Substitutions in a minibinder against a HAD family hydrolase

The target was a HAD family hydrolase: MTNASSDTERNIFFDVDYTLLGVDGSLRPLAREILQRLVDDGHQLYIWSGNGIRWRDIRKHDLESLVIDCIEKPVSDYVNAVAIMDVKPDLVVDDDLEIVAALGGVWARTYYFPNSRDTGMEDIYRVIQEWAQHGLSDDPQFRAPSRSL

The starting minibinder was: MKKLSPIGEKALAVVSKDAYRFADINGSDPLDQFYAIVKEQLDEYLSPEEKEQLYEAFEESLQ

Folding the sequences together gives this model.
């Protein structure tokens, strides 16, 4: 029996560079585990990037089974661009504040290089859990969309 | 001047972007934010020479 919230599975769009992968292409600590937890929680995970369709990187890190699709991120005008997409994010996870503030989501701390003490994925998970339960989070990383609708 | 590697150029771009953003948020000097990011988050990975190359490149971009 699914434990999804009342009436919707939620689409969560993850950026790749500096959110999941560092400058050197290394995978952020706990990325696989946290993405697995989000899938187990009933979320629909998508990958998007301004650097094209990132299936190669997703497969390289054995993440293919956890994500539904890899798509190209709009370059600007995020709200209008998303409005015409076949699948729309309910929440974005990105180190770029502009897209997070526009669409609502988690402003992830930038992941630069391998850092065994990085807690970024754990922080992302906690904020997403709060959002999933309450529709918002009090965490400073959370941003409500610039348009509440 | 010294040429950054392709990875060094990417590092410069992303750290610079964050330094300016945090400087705006905190009302502080972008250079101070750049040094703080390198020291706090990249120090474990970068050699002293690599850090110096990044500092020098960022400082030149402020001219």
């Amino acid at each position: 029996m699914t434990n999804a919230s009342s009436d919707t599975e939620r689409n969560i769009f993850f950026d790749v560079d500096y959110t999941l992968l560092g400058v050197d292409g290394s995978l952020r600590p706990l990325a696989r585990e946290i993405l697995q937890r989000l899938v187990d929680d009933g979320h629909q995970l998508y990958i998007w990037s301004g650097n094209g369709i990132r299936w190669r990187d997703i497969r390289k890190h054995d993440l293919e089974s956890l994500v539904i699709d890899c798509i190209e991120k709009p370059v600007s005008d995020y709200v209008n661009a998303v409005a015409i997409m076949d699948v729309k994010p309910d929440l974005v996870v990105d180190d770029d504040l502009e897209i997070v503030a526009a669409l609502g989501g988690v402003w992830a701390r930038t992941y630069y290089f391998p850092n065994s003490r990085d807690t970024g994925m754990e922080d992302i998970y906690r904020v997403i859990q709060e959002w999933a339960q309450h529709g918002l989070s009090d965490d400073p990383q959370f941003r409500a969309p610039s348009r509440s609708l | 001047m010294k040429k950054l590697s392709p990875i060094g150029e990417k590092a410069l771009a992303v750290v610079s972007k964050d330094a300016y953003r945090f400087a705006d948020i905190n009302g502080s000097d972008p250079l101070d934010q750049f040094y703080a990011i390198v020291k706090e988050q990249l120090d474990e990975y970068l050699s002293p020479e690599e850090k110096e190359q990044l500092y020098e490149a960022f400082e030149e971009s402020l001219q």

All structures and binding changes here were predicted by computation, not measured.

1. Arg21Asn with Gln41Val was predicted to be harmful. On binder helix 1, Arg21 had formed a salt bridge with target Asp96 and rested against target Trp107, whereas the shorter Asn made no lasting contact. On helix 2, Val41 still met target Tyr112 as Gln had, so position 21 seemed the likelier cause. The starting design remained the baseline.

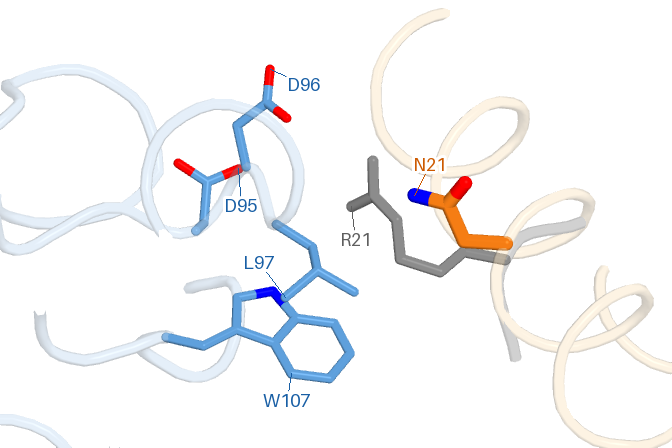
Arg21Asn near target Asp96 and Trp107, with the old side chain gray, the new one orange and target residues blue. Throughout, dashed lines are the polar contacts of just the one model drawn; a bond that most other predictions lack is treated as absent in the text.

2. Val15Leu with Ile37Met came out as very harmful in the prediction. The original residues pressed on target Tyr112 from binder helices 1 and 2. Longer side chains may have crowded that ring, but the candidate could not be placed reliably enough to tell.

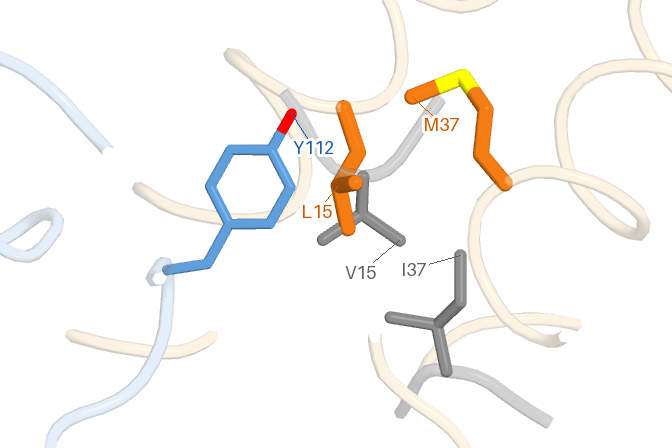
Val15Leu and Ile37Met beside target Tyr112.

3. Val14Ala with Glu44Asp was predicted to be very harmful, leaving no dependable binding mode. Val14, on binder helix 1, had lain against target Tyr18 and Tyr112, while Glu44 on helix 2 only grazed target Pro114, Asn115 and Ser116. Loss of valine's nonpolar contact with the rings was the more plausible explanation.

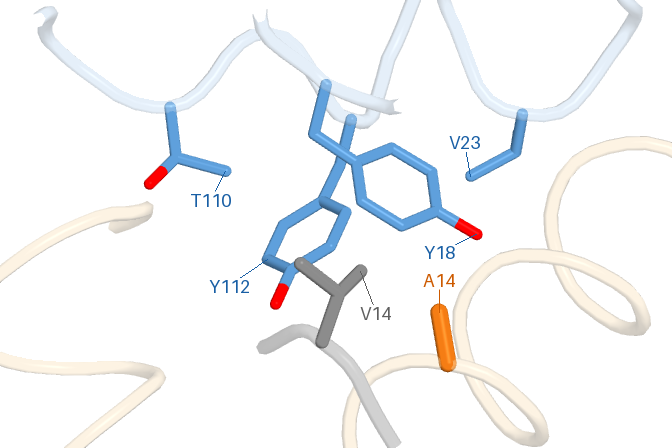
Val14Ala with target Tyr18, Val23, Thr110 and Tyr112.

4. The prediction for Arg21Tyr with Glu44Lys was strongly harmful. Tyrosine could not reproduce arginine's salt bridge to target Asp96, and lysine reversed a charge at the edge of the interface. The resulting complex was too uncertain to show which mattered.

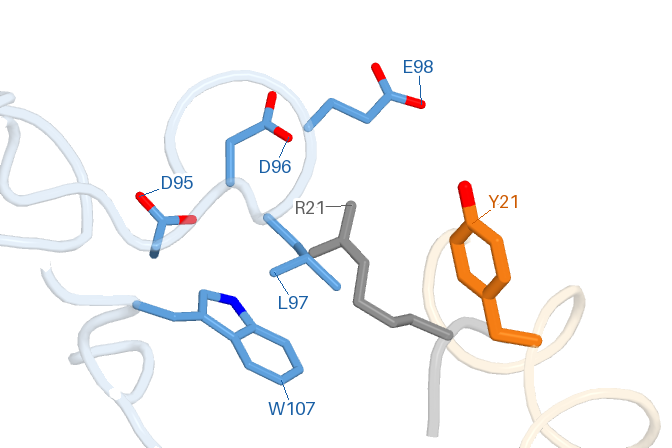
Arg21Tyr, overlaid on the baseline pose, near target Asp96 and Trp107.

5. Arg21Glu with Pro48Asp was predicted to be harmless, about level with the baseline, which was kept. The salt bridge gave way to a like-charge approach to target Asp96, and binder Asp18 now sat close to target Asp95. Position 48, on binder helix 3, had no stable contact before or after. These contacts did not explain the tolerance, but the salt bridge appeared dispensable.

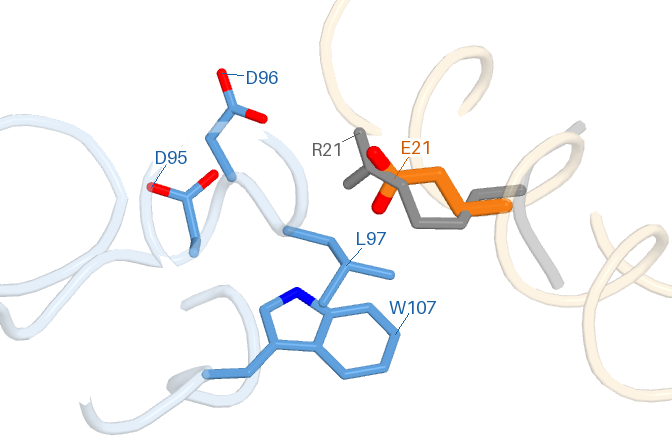
Arg21Glu with target Asp95, Asp96, Leu97 and Trp107.

6. Val14Tyr with Glu44Trp was computed to be very harmful, and its placement on the target was unreliable. Tyrosine may have been too large for valine's spot against target Tyr18 and Tyr112, although a bulky tryptophan beside the target's Pro114 loop could also have interfered.

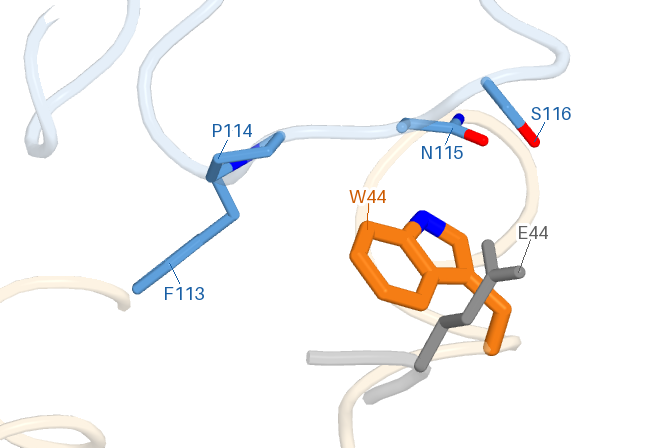
Glu44Trp beside target Phe113, Pro114, Asn115 and Ser116.

7. Pairing Val14Ala with Phe22Leu gave a very harmful predicted outcome, with no trustworthy structure. Both substitutions shrank hydrophobic residues on binder helix 1, where Val14 had contacted target Tyr18 and Tyr112, and Phe22 target Trp107. Val14Ala had now fared badly with two different partners, which cast suspicion on it.

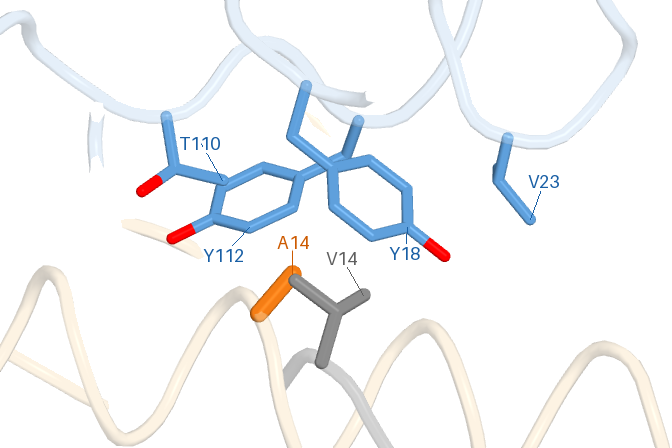
Val14Ala near target Tyr18 and Tyr112.

8. Asp18Asn with Arg21Glu was predicted to be very harmful, and no clear pose emerged. Asp18, on binder helix 1, had hydrogen-bonded to target Thr110 and Tyr112. Since Arg21Glu was tolerated in candidate 5, Asp18Asn was the probable cause. A carboxylate generally accepts hydrogen bonds more strongly than an amide of similar shape.

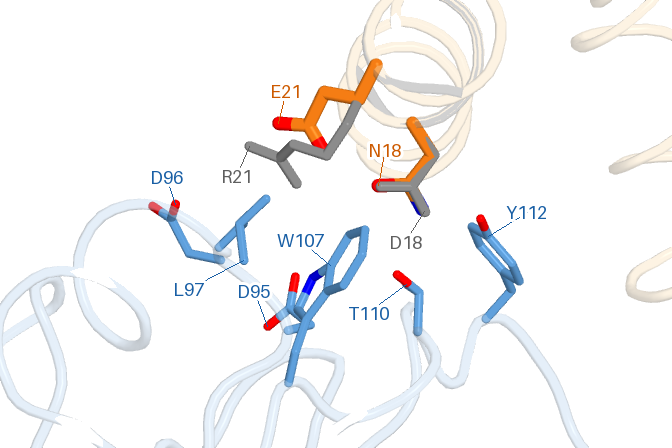
Asp18Asn and Arg21Glu, overlaid on the baseline pose, near target Asp96, Thr110 and Tyr112.

9. Lys17Leu with Ile25Gln was modelled as very harmful. On binder helix 1, leucine removed the charge that had paired with target Asp96, and glutamine put a polar group where isoleucine had leaned on target Trp107. Without a credible complex, the two effects could not be separated.

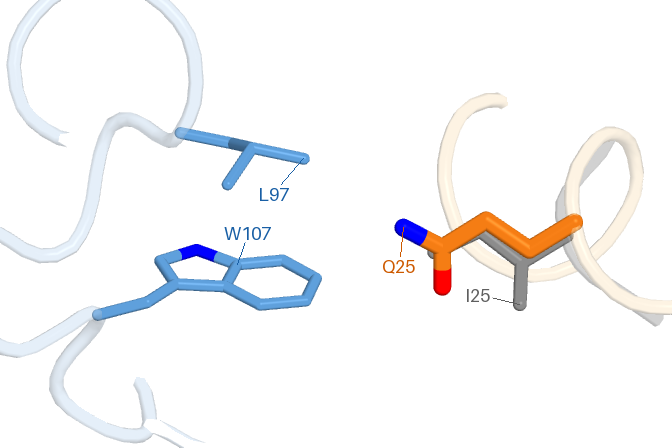
Ile25Gln, overlaid on the baseline pose, beside target Leu97 and Trp107.

10. Arg21Gln with Ile25Glu was predicted to be helpful, and this candidate became the baseline. Gln21 traded arginine's contacts for hydrogen bonds to target Asp96 and the backbone of target Leu97, against which it also packed. Glu25 kept the contact with target Trp107, reached Leu97 and formed a salt bridge with target Arg143. Binder Lys17 also engaged target Asp95, while binder Ala11 and Leu46 lost touch with target Phe113. The new polar network plausibly outweighed the losses, though neither substitution was tested alone.

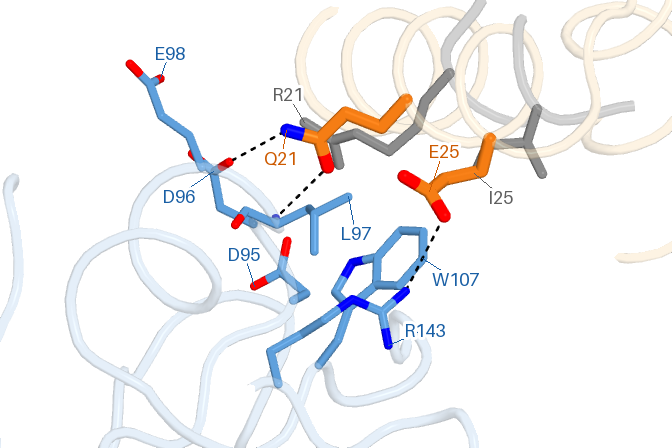
Arg21Gln and Ile25Glu with target Asp96, Leu97, Trp107 and Arg143.

11. Against the new baseline, Val14Thr with Gln21Arg was predicted to be very harmful. Threonine kept valine's shape but brought a hydroxyl to the spot facing target Tyr18 and Tyr112. Arginine removed the amide that had bonded to target Asp96 and Leu97. Either could have mattered, and the binding geometry was left unresolved.

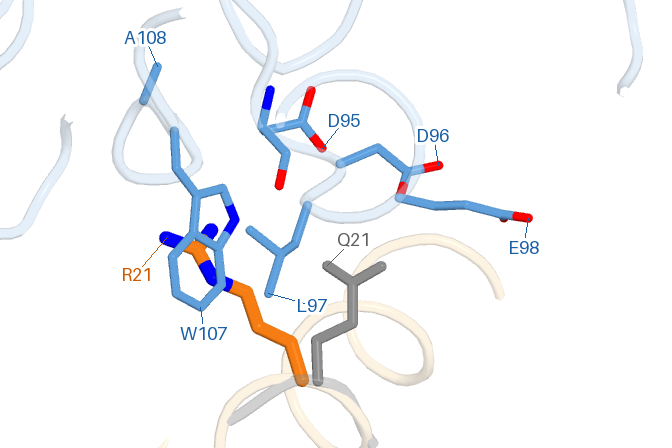
Gln21Arg, overlaid on the baseline pose, near target Asp96, Leu97 and Trp107.

12. Asp18Asn with Glu50Lys had a very harmful computed effect and yielded no convincing pose. Glu50, on binder helix 3, had no persistent target contact, which again pointed to position 18. Its hydrogen bonds to target Thr110 and Tyr112 apparently counted for more than any repulsion from nearby target Asp95.

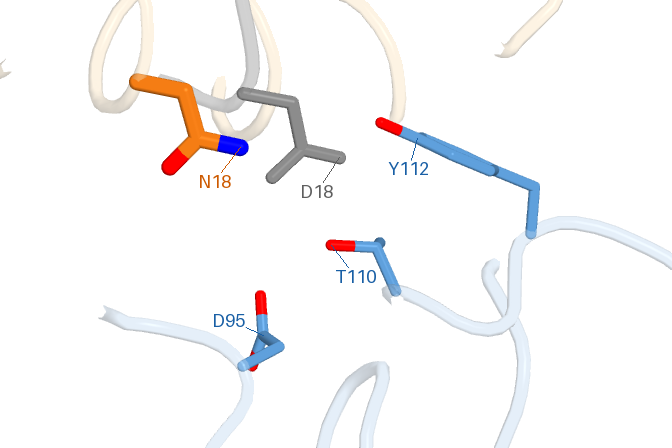
Asp18Asn with target Asp95, Thr110 and Tyr112.

13. Val15Ala with Phe22Leu was predicted to be very helpful, and both substitutions joined the baseline. The smaller residues kept their partners, Ala15 on target Tyr112 and Leu22 on target Trp107. Earlier in helix 1, binder Ile7 gained contact with target Asp24, and binder Lys10 with target Tyr18 and Val23. Target Asp95 lost both its bonds to binder Lys17 and its close approach to binder Asp18. Reduced bulk may have let the helix settle better, though the credit belonged to the pair. Phe22Leu's presence here further implicated Val14Ala in candidate 7.

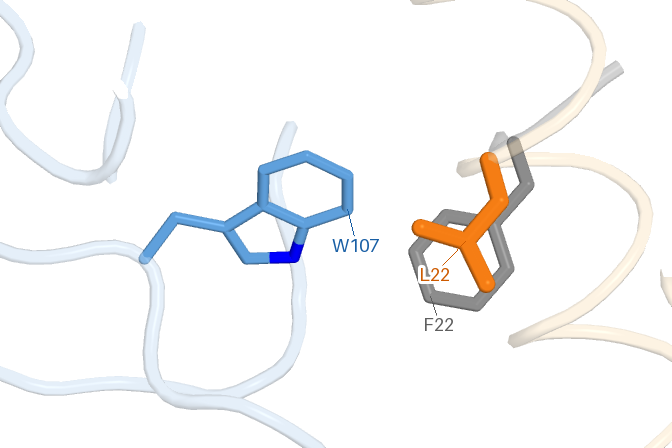
Phe22Leu beside target Trp107.

14. Val14Leu with Gln21His was very harmful according to the prediction. Leu14 retained target Tyr18 and Tyr112 and added Thr110. In the baseline, Gln21 hydrogen-bonded to the backbone of target Asp95 and Leu97, but histidine merely lay against target Leu97 and Trp107. Binder Ile7 also lost target Asp24. The missing hydrogen bonds, or a helix nudged by the larger leucine, could have accounted for the decline.

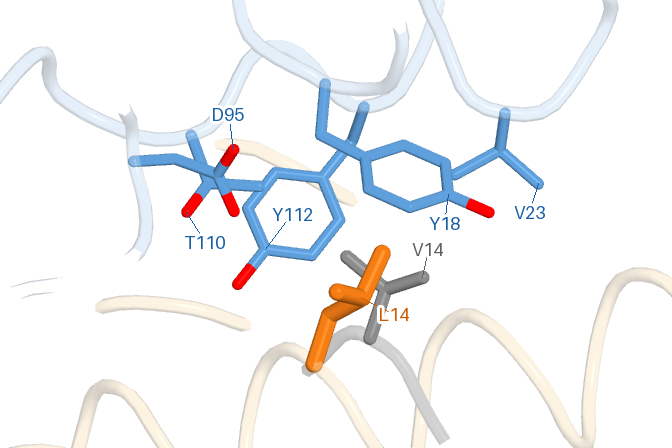
Val14Leu among target Tyr18, Thr110 and Tyr112.

15. Val14Ala with Gln21Arg was predicted to be very harmful. Ala14 still touched target Tyr18 and Tyr112, though with less surface to offer. Arg21 stayed against target Trp107 but lacked glutamine's backbone hydrogen bonds, and binder Glu25 lost target Leu97. Thinner packing and weaker polar anchoring may both have contributed.

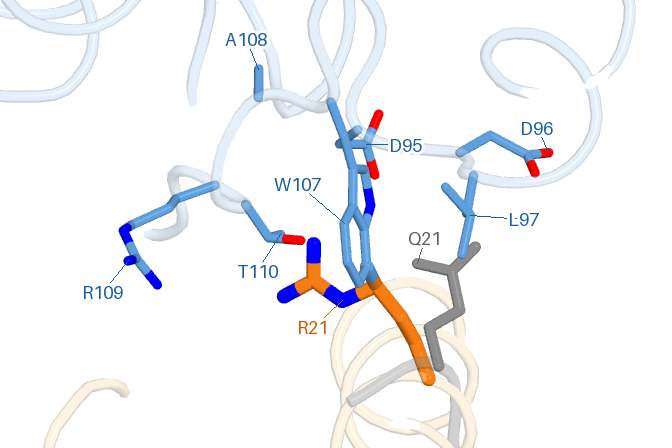
Gln21Arg near target Asp95, Leu97 and Trp107.

16. For Ile7Val with Ala15Leu, the predicted effect was very harmful. Binder Ile7 had reached target Val23, Asp24 and Phe113, whereas valine kept only Phe113. Leu15 still met target Tyr112, but binder Lys10 lost target Tyr18 and Val23, and binder Lys17 switched its salt bridge from target Asp96 to Asp95. As in candidate 2, leucine at position 15 may have been too bulky.

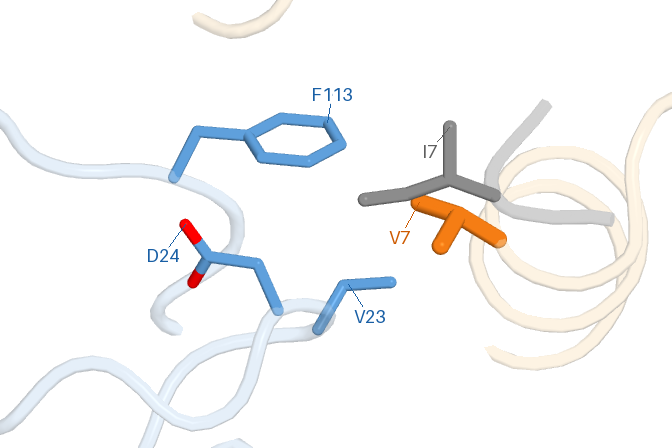
Ile7Val with target Val23, Asp24 and Phe113.

17. Asp18Leu with Gln21Val was predicted to be very harmful, and the binder could not be positioned with confidence. Neither nonpolar side chain could replace the hydrogen bonds from Asp18 to target Thr110 and Tyr112, or from Gln21 to the target backbone, which probably explained the result.

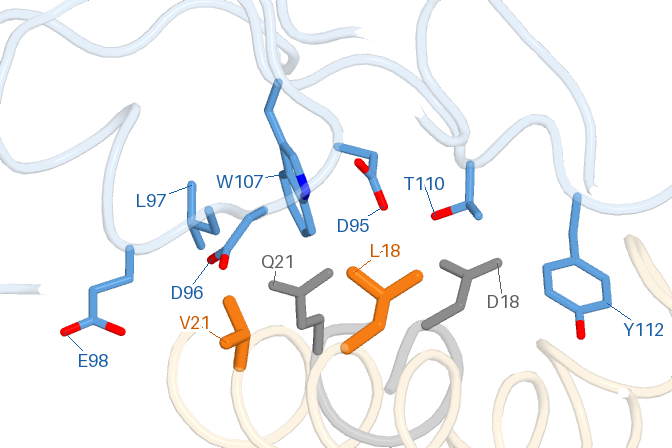
Asp18Leu and Gln21Val near target Asp95, Leu97, Thr110 and Tyr112.

The best design overall was candidate 13, which carried Val15Ala, Arg21Gln, Phe22Leu and Ile25Glu and was predicted to bind far better than the start, with a confidently modelled interface.

Its sequence was: MKKLSPIGEKALAVASKDAYQLADENGSDPLDQFYAIVKEQLDEYLSPEEKEQLYEAFEESLQ

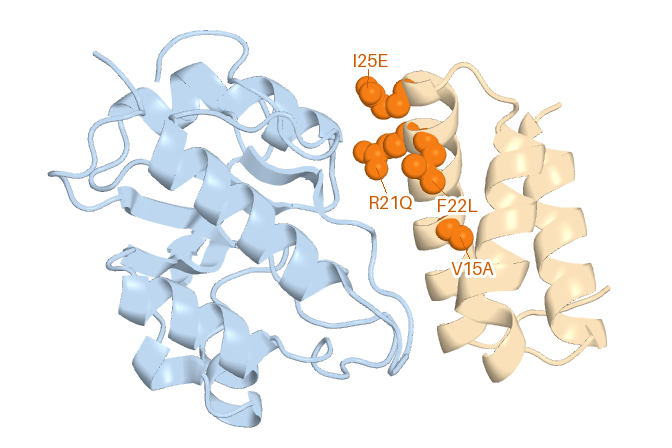
The final complex, with the target pale blue, the binder pale orange and the side chains that differ from the start as orange spheres.

The predictions favored a binder whose helix 1 carried most of the interface, with modest hydrophobic side chains against the target's aromatic rings. Binder Ile7 met target Phe113, Val14 met target Tyr18 and Tyr112, Ala15 met target Tyr112, and Leu22 met target Trp107. From binder helix 2, Ile37, Gln41, Leu42 and Tyr45 covered the target loop from Tyr112 to Pro114.

They also favored specific polar partners: a carboxylate at binder position 18 for target Thr110 and Tyr112, lysine at 17 for target Asp96, and glutamine at 21 for the backbone of target Asp95 and Leu97, together with glutamate at 25 for target Arg143.

The changes to avoid, all inferred from paired substitutions, were making binder Val14 smaller, larger or more polar, putting leucine at 15, neutralizing Asp18, and replacing Gln21 once its hydrogen bonds were in place. Even beside the target's acidic Asp95 and Asp96, the predictions preferred designs with a well-placed neutral amide at 21 to those with arginine.